Interviewer: The target is a tetratricopeptide repeat protein from Streptomycetaceae: MLQPLLDDHGDDLNVRRLAARAYFTSAQLGRARQALEQLVTDLPDDSYLRLMLGRTLQRLSLHEQAAPHLKVAAAMTPEFA

The starting antibody Fv, numbered sequentially along its heavy (H:) and light (L:) chains, is: VH: EVQLVQSGAEVKKPGASVKVSCKASGYTFTSYNIHWVRQAPGQGLEWMGRINPSDGGTNYAQKFQGRVTMTRDTSISTAYMELSRLRSDDTAVYYCARIYFDYWGQGTLVTVSS VL: QSVLTQPPSVSEAPRQRVTISCSGSSSIIDFLLVHWYQQLPGKAPKLLIYYNSKRAAGVSDRFSGSKSGTSASLAISGLQSEDEADYYCAAFDVILDIWVFGGGTKLTVL

Computed backbone of the complex, before any changes:
């Protein structure tokens, strides 16, 4: 279970990346959103994190909020368009 | 204990360049972005840009694009900021800080005067 | 362009509570996370609050942060003369890929 690991390693960026992906793939979209908001500000150079935040917001039906992140992700990595 | 220790104060003439260093300790240097922020006398904080120490990738505030260069040497856990074509309004305290500015260097005063 | 607006100054009596606001543009950016810094005279800034509301290690629980939309607040309760300082908010603009500091708020304890 990811929550006990996060309690011990919550500030480890690699653990946080793995947790965000796990939340996203298991459809824990609220938790995914929270983790990805923090990761995008901490790791602004990672276009995949920006893509995942945009897709998470889309799955939450927050399309106006999702669009800017998806646009930035595509600008950074055109294959994500 | 995380520490960011900066090089000492500098006095420069207009048109010169300055290179400020920021030595990191107490954490994995390559895991966290380093930012540079300046503060002119009596003024607020101004973000200049950041460097990713793992790959050397940079992003600069538009105001400084073309005049600032941020670099690092991972073998000594040190980041550098170089500002060229100095002018009097570049007189400021220059800070390095990591990630979301959780730790700051002590500041480096750069004075640009004739 | 992204701007974080703070009042230039606030003042309040000792032992009282003060709030400092930080508001951003709502047009093209949702400031996801706001952080707060204290700068004592002649010193480097010090992190107080990160991720909107988390208190940095060693920071008194008299300091608290909150955020609603593009507006954030720093609250300081039980004001002491040592709290006289400049206070800055900051946020990352994920669209423009820049960090933005508020203009700063000078706190005076009367």
């Amino acid at each position: 279970m990811l929550q006990p690991l996060l309690d011990d390693h919550g500030d480890d960026l690699n653990v946080r990346r793995l947790a965000a992906r796990a939340y996203f793939t298991s459809a824990q979209l609220g938790r995914a959103r929270q983790a990805l908001e923090q990761l995008v500000t901490d790791l602004p150079d990672d276009s995949y994190l920006r893509l995942m935040l945009g897709r998470t917001l889309q799955r939450l039906s927050l399309h106006e909020q999702a669009a800017p992140h998806l646009k930035v992700a595509a600008a950074m990595t055109p294959e994500f368009a | 204990e995380v520490q960011l220790v900066q090089s000492g104060a500098e006095v420069k003439k207009p048109g010169a360049s300055v290179k400020v260093s920021c030595k990191a300790s107490g954490y994995t240097f390559t895991s966290y972005n380093i930012h540079w922020v300046r503060q002119a006398p009596g003024q607020g904080l101004e973000w200049m840009g950041r460097i990713n120490p793992s790959d050397g990738g940079t992003n600069y505030a538009q105001k400084f694009q073309g005049r600032v260069t941020m670099t690092r040497d991972t073998s000594i856990s040190t980041a550098y900021m170089e500002l060229s074509r100095l002018r009097s309004d570049d007189t400021a305290v220059y800070y390095c800080a990591r990630i979301y500015f959780d730790y700051w260097g002590q500041g480096t005063l750069v004075t640009v005067s004739s | 362009q992204s701007v974080l607006t703070q009042p230039p100054s606030v003042s309040e009596a000792p032992r009282q509570r003060v709030t400092i606001s930080c508001s951003g543009s709502s047009s093209i950016i949702d400031f996801l996370l706001v952080h707060w810094y204290q700068q004592l005279p002649g010193k480097a800034p010090k992190l107080l609050i990160y991720y909107n509301s988390k208190r940095a290690a060693g920071v008194s629980d008299r300091f608290s942060g909150s955020k609603s939309g593009t507006s954030a607040s720093l609250a300081i309760s039980g004001l002491q003369s040592e709290d006289e300082a400049d206070y800055y908010c900051a946020a990352f603009d994920v669209i423009l890929d820049i960090w933005v500091f508020g203009g700063g708020t000078k706190l005076t304890v009367l």

Designer: All structures and binding effects here are computed rather than measured.

Interviewer: Is H:Ile99Leu/L:Leu33Lys/L:Phe92Tyr predicted to weaken or strengthen binding?

Designer: To weaken it greatly. In the parent sequence, H:Ile99 rests against the target's Asp42, L:Leu33 against its Glu37 and Gln38, and L:Phe92 against its Thr41 and Pro44. This candidate has no reliable docked structure, so I can't say which change is responsible.

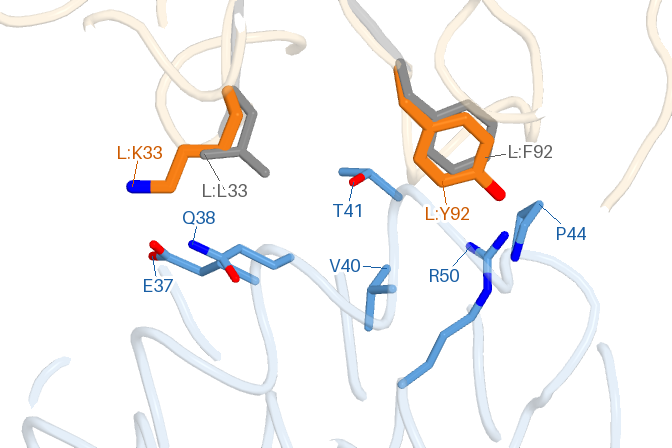
L:Leu33Lys/L:Phe92Tyr overlaid on the parent pose near target Glu37, Gln38, Thr41 and Pro44, with old side chains gray, new ones orange and target residues blue. These views use one predicted model apiece and draw its polar contacts as dashes; the text counts only contacts that most of the models share.

Interviewer: What does H:Arg50Glu/L:Phe92Trp do to the complex's predicted strength?

Designer: Weakens it sharply, leaving the pose uncertain. H:Arg50 forms a salt bridge with the target's Asp45, which glutamate would probably repel. Tryptophan may also crowd the target's Thr41 and Pro44.

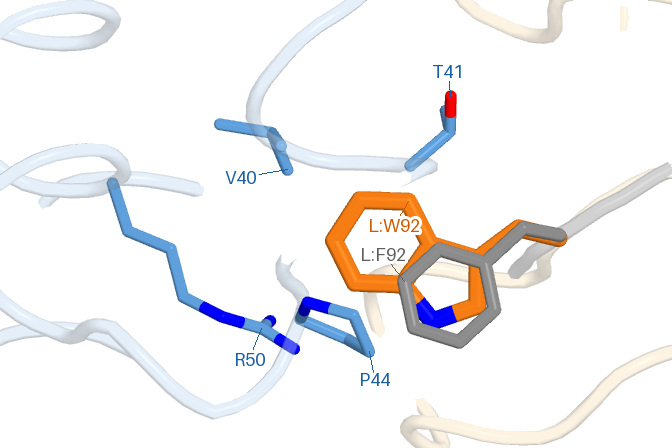
L:Phe92Trp overlaid on the parent pose near target Thr41 and Pro44.

Interviewer: Does H:Ser31Thr/H:Asn33Asp impair modelled binding?

Designer: Yes, severely, and no convincing pose emerges. H:Ser31 only grazes the target's Leu13, and H:Asn33 its Asp42, Pro44 and Asp45. Adding negative charge beside two aspartates is a plausible cause.

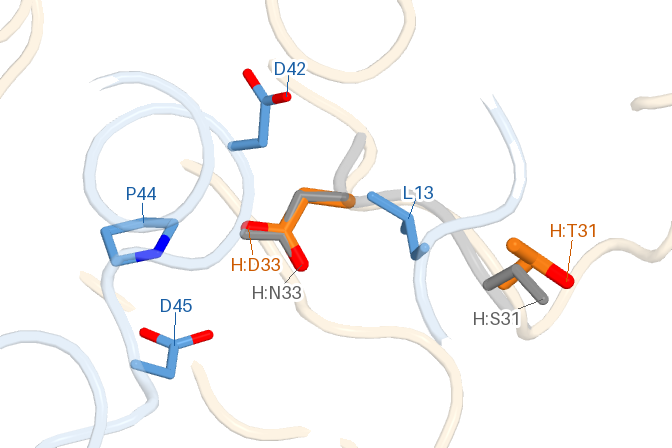
H:Ser31Thr/H:Asn33Asp overlaid on the parent pose near target Leu13, Asp42 and Asp45.

Interviewer: For L:Leu32Met/L:Asp97Ile, what is the expected direction for binding?

Designer: Steeply downward, with no dependable pose. L:Leu32 has no consistent contact, but L:Asp97 pairs with the target's Arg50. Isoleucine cannot make that salt bridge and may bring nothing in exchange.

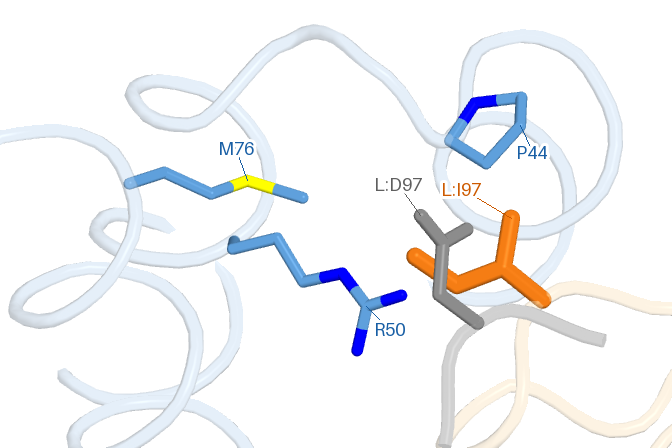
L:Asp97Ile near target Pro44, Arg50 and Met76.

Interviewer: Sort H:Asn52Tyr/H:Ile99Asn by prediction: stronger, weaker or unchanged.

Designer: Much weaker. H:Asn52 hydrogen-bonds to the target's Asp45, and a bulky ring may not fit there. Asparagine at H:99 also offers less nonpolar surface to the target's Asp42. With the docking unresolved, both explanations are guesses.

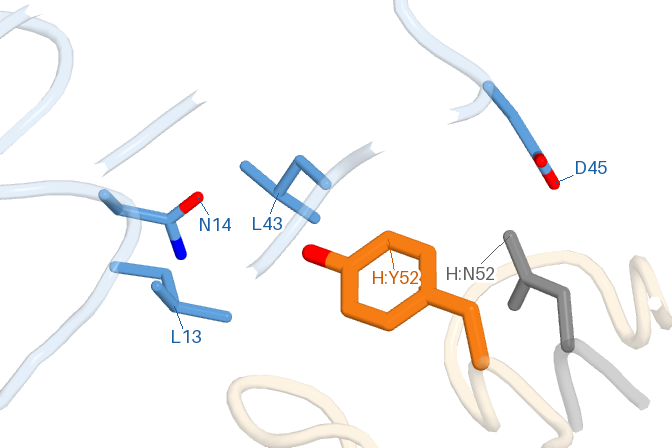
H:Asn52Tyr near target Leu13, Leu43 and Asp45.

Interviewer: Which way does predicted binding move with H:Asn52Ser/L:Leu32Asn/L:Ile95Glu?

Designer: Far downward, again without a credible pose. Serine may be too short to reach the target's Asp45, and glutamate puts a charge where L:Ile95 lies against the target's nonpolar Pro68.

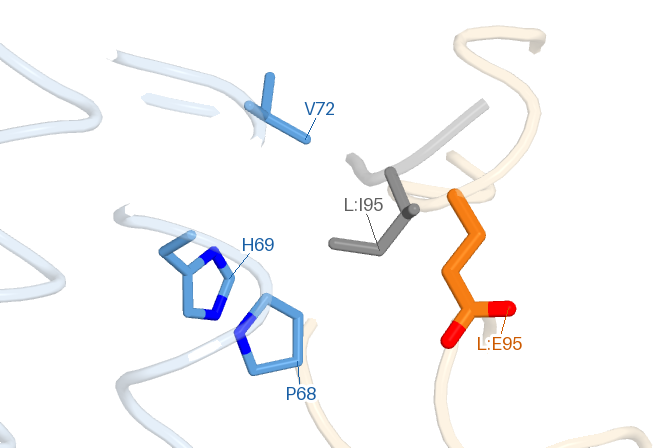
L:Ile95Glu overlaid on the parent pose near target Pro68, His69 and Val72.

Interviewer: Should H:Ile99Asn/L:Leu32Arg weaken or strengthen binding in the model?

Designer: It weakens it drastically, and the placement is uncertain. Both candidates with H:Ile99Asn fare badly, suggesting that isoleucine's packing on the target's Asp42 matters, though the new arginine could contribute. The starting design remains the parent sequence.

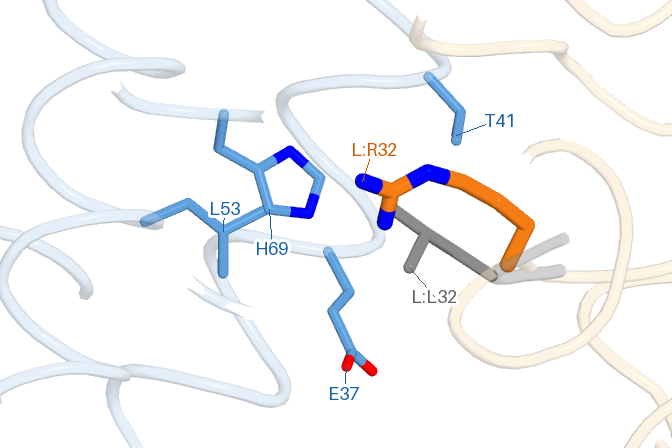
L:Leu32Arg overlaid on the parent pose near target Glu37, Thr41 and His69.

Interviewer: What does H:Tyr100Arg/L:Phe31Ile/L:Leu32Met do to predicted strength?

Designer: Strengthens it, so this becomes the parent sequence. Where H:Tyr100 simply leans on the target's Asp42, arginine makes a salt bridge, albeit near the target's positive Arg16. L:Ile31 and L:Met32 reach the target's Gln65 and Thr41 respectively, from positions that had no stable contact. Together these apparently outweigh losing L:Val94's backbone hydrogen bond to the target's Arg50.

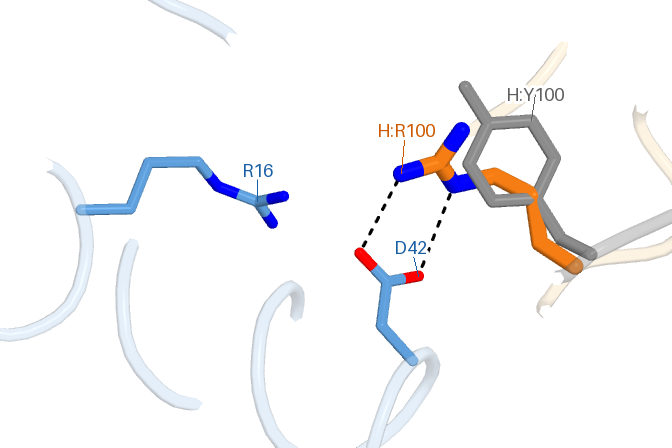
H:Tyr100Arg near target Arg16 and Asp42.

Interviewer: Is H:Arg50Glu/H:Arg100His expected to impair binding?

Designer: Yes, badly, with no trustworthy pose. Both arginines facing the target's Asp42 and Asp45 are gone. Histidine is shorter and mostly neutral, and glutamate is negative, so the charge match probably collapses.

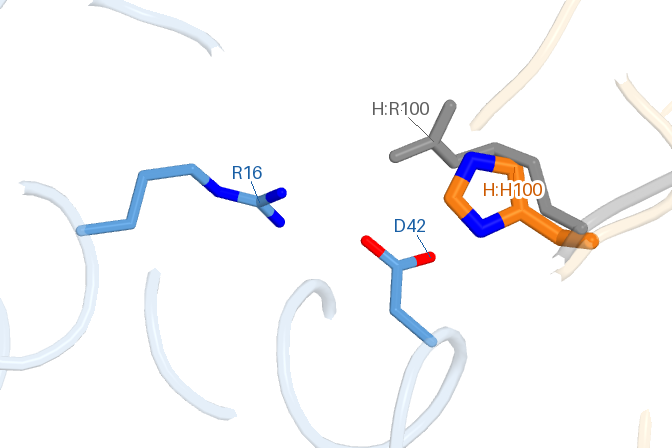
H:Arg100His overlaid on the parent pose near target Arg16 and Asp42.

Interviewer: For H:Tyr32Leu/L:Phe92Tyr, in which direction does modelled binding go?

Designer: Upward, and both changes carry forward. H:Leu32 keeps tyrosine's contact with the target's Leu13. L:Tyr92 still covers the target's Pro44, now touches its Thr41, and hydrogen-bonds to its Arg50, which phenylalanine's side chain cannot do. L:Val94 also regains its backbone bond. So L:Phe92Tyr, part of the first candidate too, is not harmful in every setting.

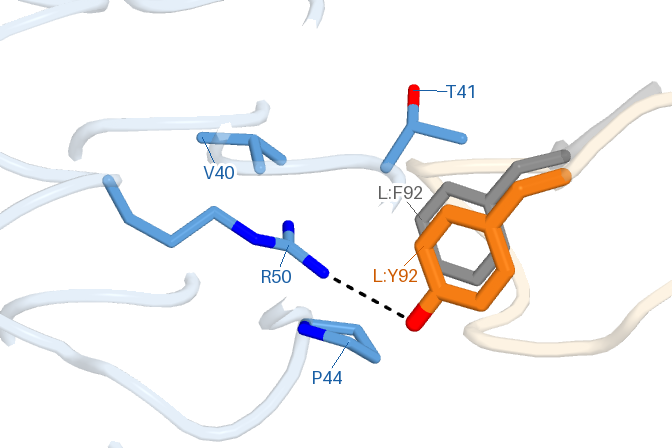
L:Phe92Tyr near target Thr41, Pro44 and Arg50.

Interviewer: Is L:Tyr51Asn/L:Tyr92Gly a predicted stronger binder, a weaker one or no different?

Designer: A far weaker one, lacking a settled pose. L:Tyr51 hydrogen-bonds to the target's Arg16 and Asp42 and lies against its Gln38. Asparagine probably can't span that distance, while glycine removes the L:92 side chain altogether.

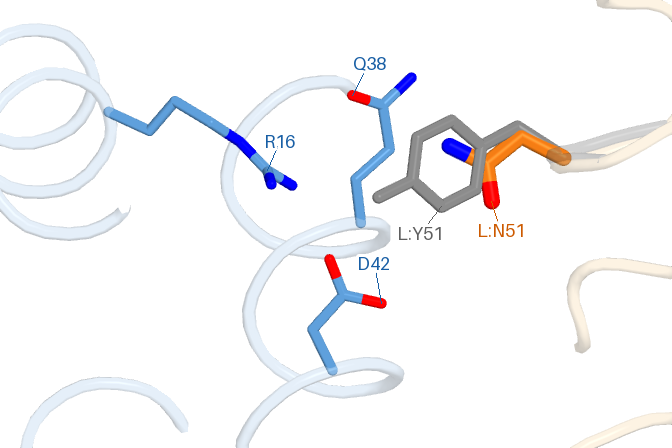
L:Tyr51Asn overlaid on the parent pose near target Arg16, Gln38 and Asp42.

Interviewer: Where does computed binding move with L:Leu33Ile/L:Tyr92Gln?

Designer: It stays roughly flat, and the parent sequence is retained. L:Ile33 preserves the packing on the target's Glu37 and Gln38. L:Gln92 gives up the target's Pro44 and Arg50 but hydrogen-bonds to its Thr41, through both backbone and side chain. That trade suggests a ring isn't essential here.

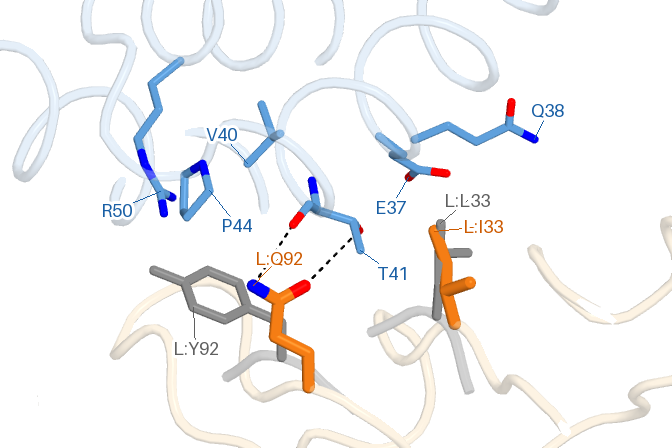
L:Leu33Ile/L:Tyr92Gln near target Glu37, Gln38, Thr41 and Pro44.

Interviewer: Does L:Val94Thr/L:Asp97Met weaken or strengthen predicted binding?

Designer: Strengthens it, giving a new parent sequence with a shifted pose. L:Thr94 loses valine's contact with the target's His69 but hydrogen-bonds to its Arg50. L:Met97 exchanges the salt bridge for packing on the target's Asp45 and Val72, perhaps reaching where the shorter, branched isoleucine could not. H:Asn59 replaces H:Asn52 in bonding to that Asp45, while L:Ile31 moves to the target's Pro68 and L:Met32 to its Val40. Neither change can take sole credit.

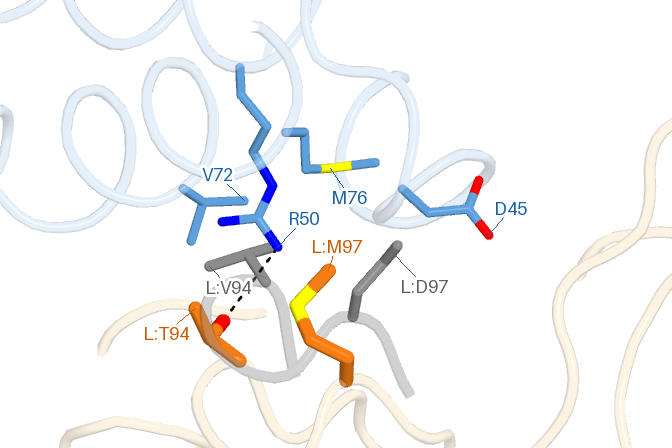
L:Val94Thr/L:Asp97Met near target Asp45, Arg50 and Val72, with the old binder overlaid on the new pose.

Interviewer: What does H:Ile99Tyr/L:Ile31Leu/L:Thr94Val do to the complex's expected strength?

Designer: Weakens it, so the parent sequence stands. H:Tyr99 gains contact with the target's His9 and a hydrogen bond to its Asp42, but leaves its Leu13. L:Leu31 slips from the target's Pro68 to Gln65, and L:Val94 resumes its earlier contacts. As the pose shifts, H:Leu32, H:Asn59 and L:Met32 lose their partners, which may outweigh the gains.

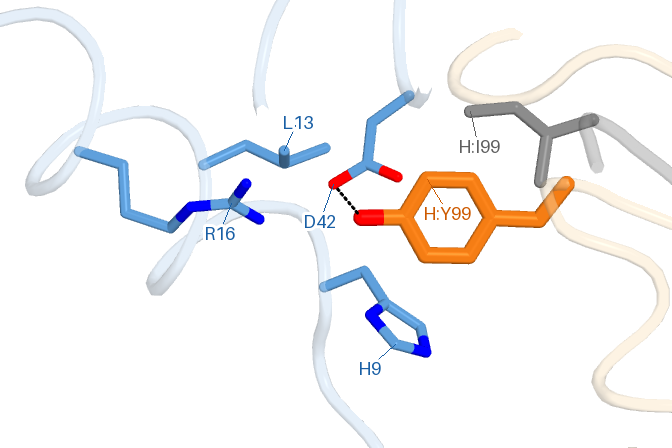
H:Ile99Tyr near target His9, Leu13 and Asp42.

Interviewer: Does L:Met32Glu/L:Leu33Lys impair predicted binding?

Designer: Yes, and it isn't kept. L:Glu32 forms a salt bridge with the target's Arg50 but abandons its Val40. L:Lys33 still touches the target's Thr41, yet loses the backbone bond to it and the packing on its Glu37 and Gln38. L:Tyr51 also loses the target's Arg16 and Gln38. One new charge pair seemingly doesn't repay all that.

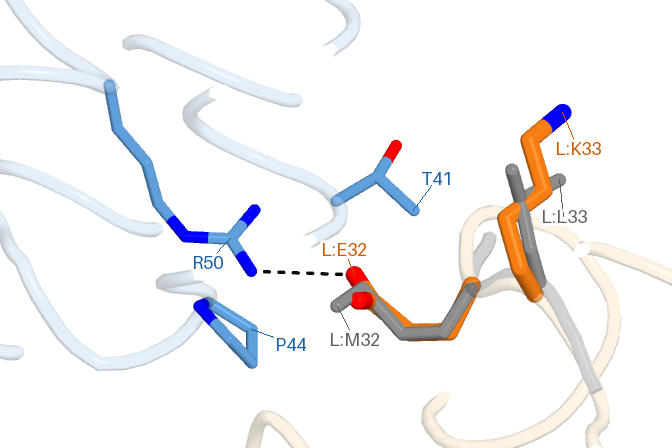
L:Met32Glu/L:Leu33Lys near target Thr41, Pro44 and Arg50, with the old binder overlaid on the new pose.

Interviewer: Which design comes out best?

Designer: The one carrying H:Tyr32Leu/H:Tyr100Arg and L:Phe31Ile/L:Leu32Met/L:Phe92Tyr/L:Val94Thr/L:Asp97Met. Its modelled interface is confident, and it is predicted to bind far better than the start: VH: EVQLVQSGAEVKKPGASVKVSCKASGYTFTSLNIHWVRQAPGQGLEWMGRINPSDGGTNYAQKFQGRVTMTRDTSISTAYMELSRLRSDDTAVYYCARIRFDYWGQGTLVTVSS VL: QSVLTQPPSVSEAPRQRVTISCSGSSSIIDIMLVHWYQQLPGKAPKLLIYYNSKRAAGVSDRFSGSKSGTSASLAISGLQSEDEADYYCAAYDTILMIWVFGGGTKLTVL

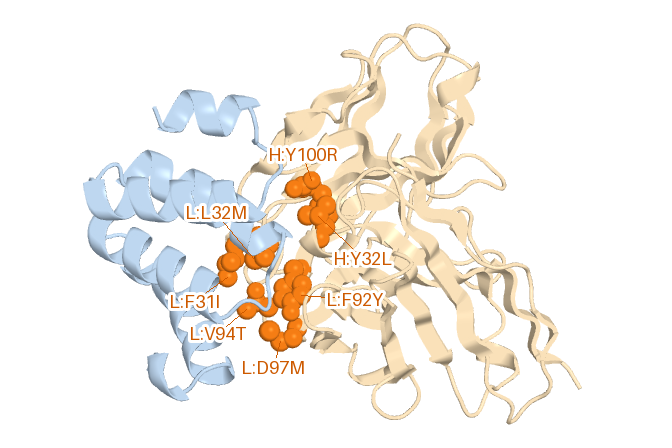
The final complex, with target pale blue, binder pale orange and changed side chains as orange spheres.

Interviewer: What does this target want from a binder?

Designer: The predictions favor positive charge and hydrogen-bond donors facing its two aspartates: H:Arg100 and L:Tyr51 at Asp42, and H:Arg50 and H:Asn59 at Asp45. The target's Arg50 is served by a neutral partner, L:Thr94.

Around these, they favor nonpolar side chains: H:Leu32 and H:Ile99 on the target's Leu13, L:Ile31 on its Pro68, L:Met32 on its Val40 and L:Met97 on its Val72. Leucine or isoleucine suits L:33. L:Trp99 covers the target's Thr41 and Pro44, where tyrosine or glutamine at L:92 also fits.

They argue against acids at H:33 or H:50, charges at L:32, L:33 or L:95, replacing H:Ile99 or H:Asn52, and shrinking L:Tyr51. Since every candidate combines changes, each single-position preference remains an inference.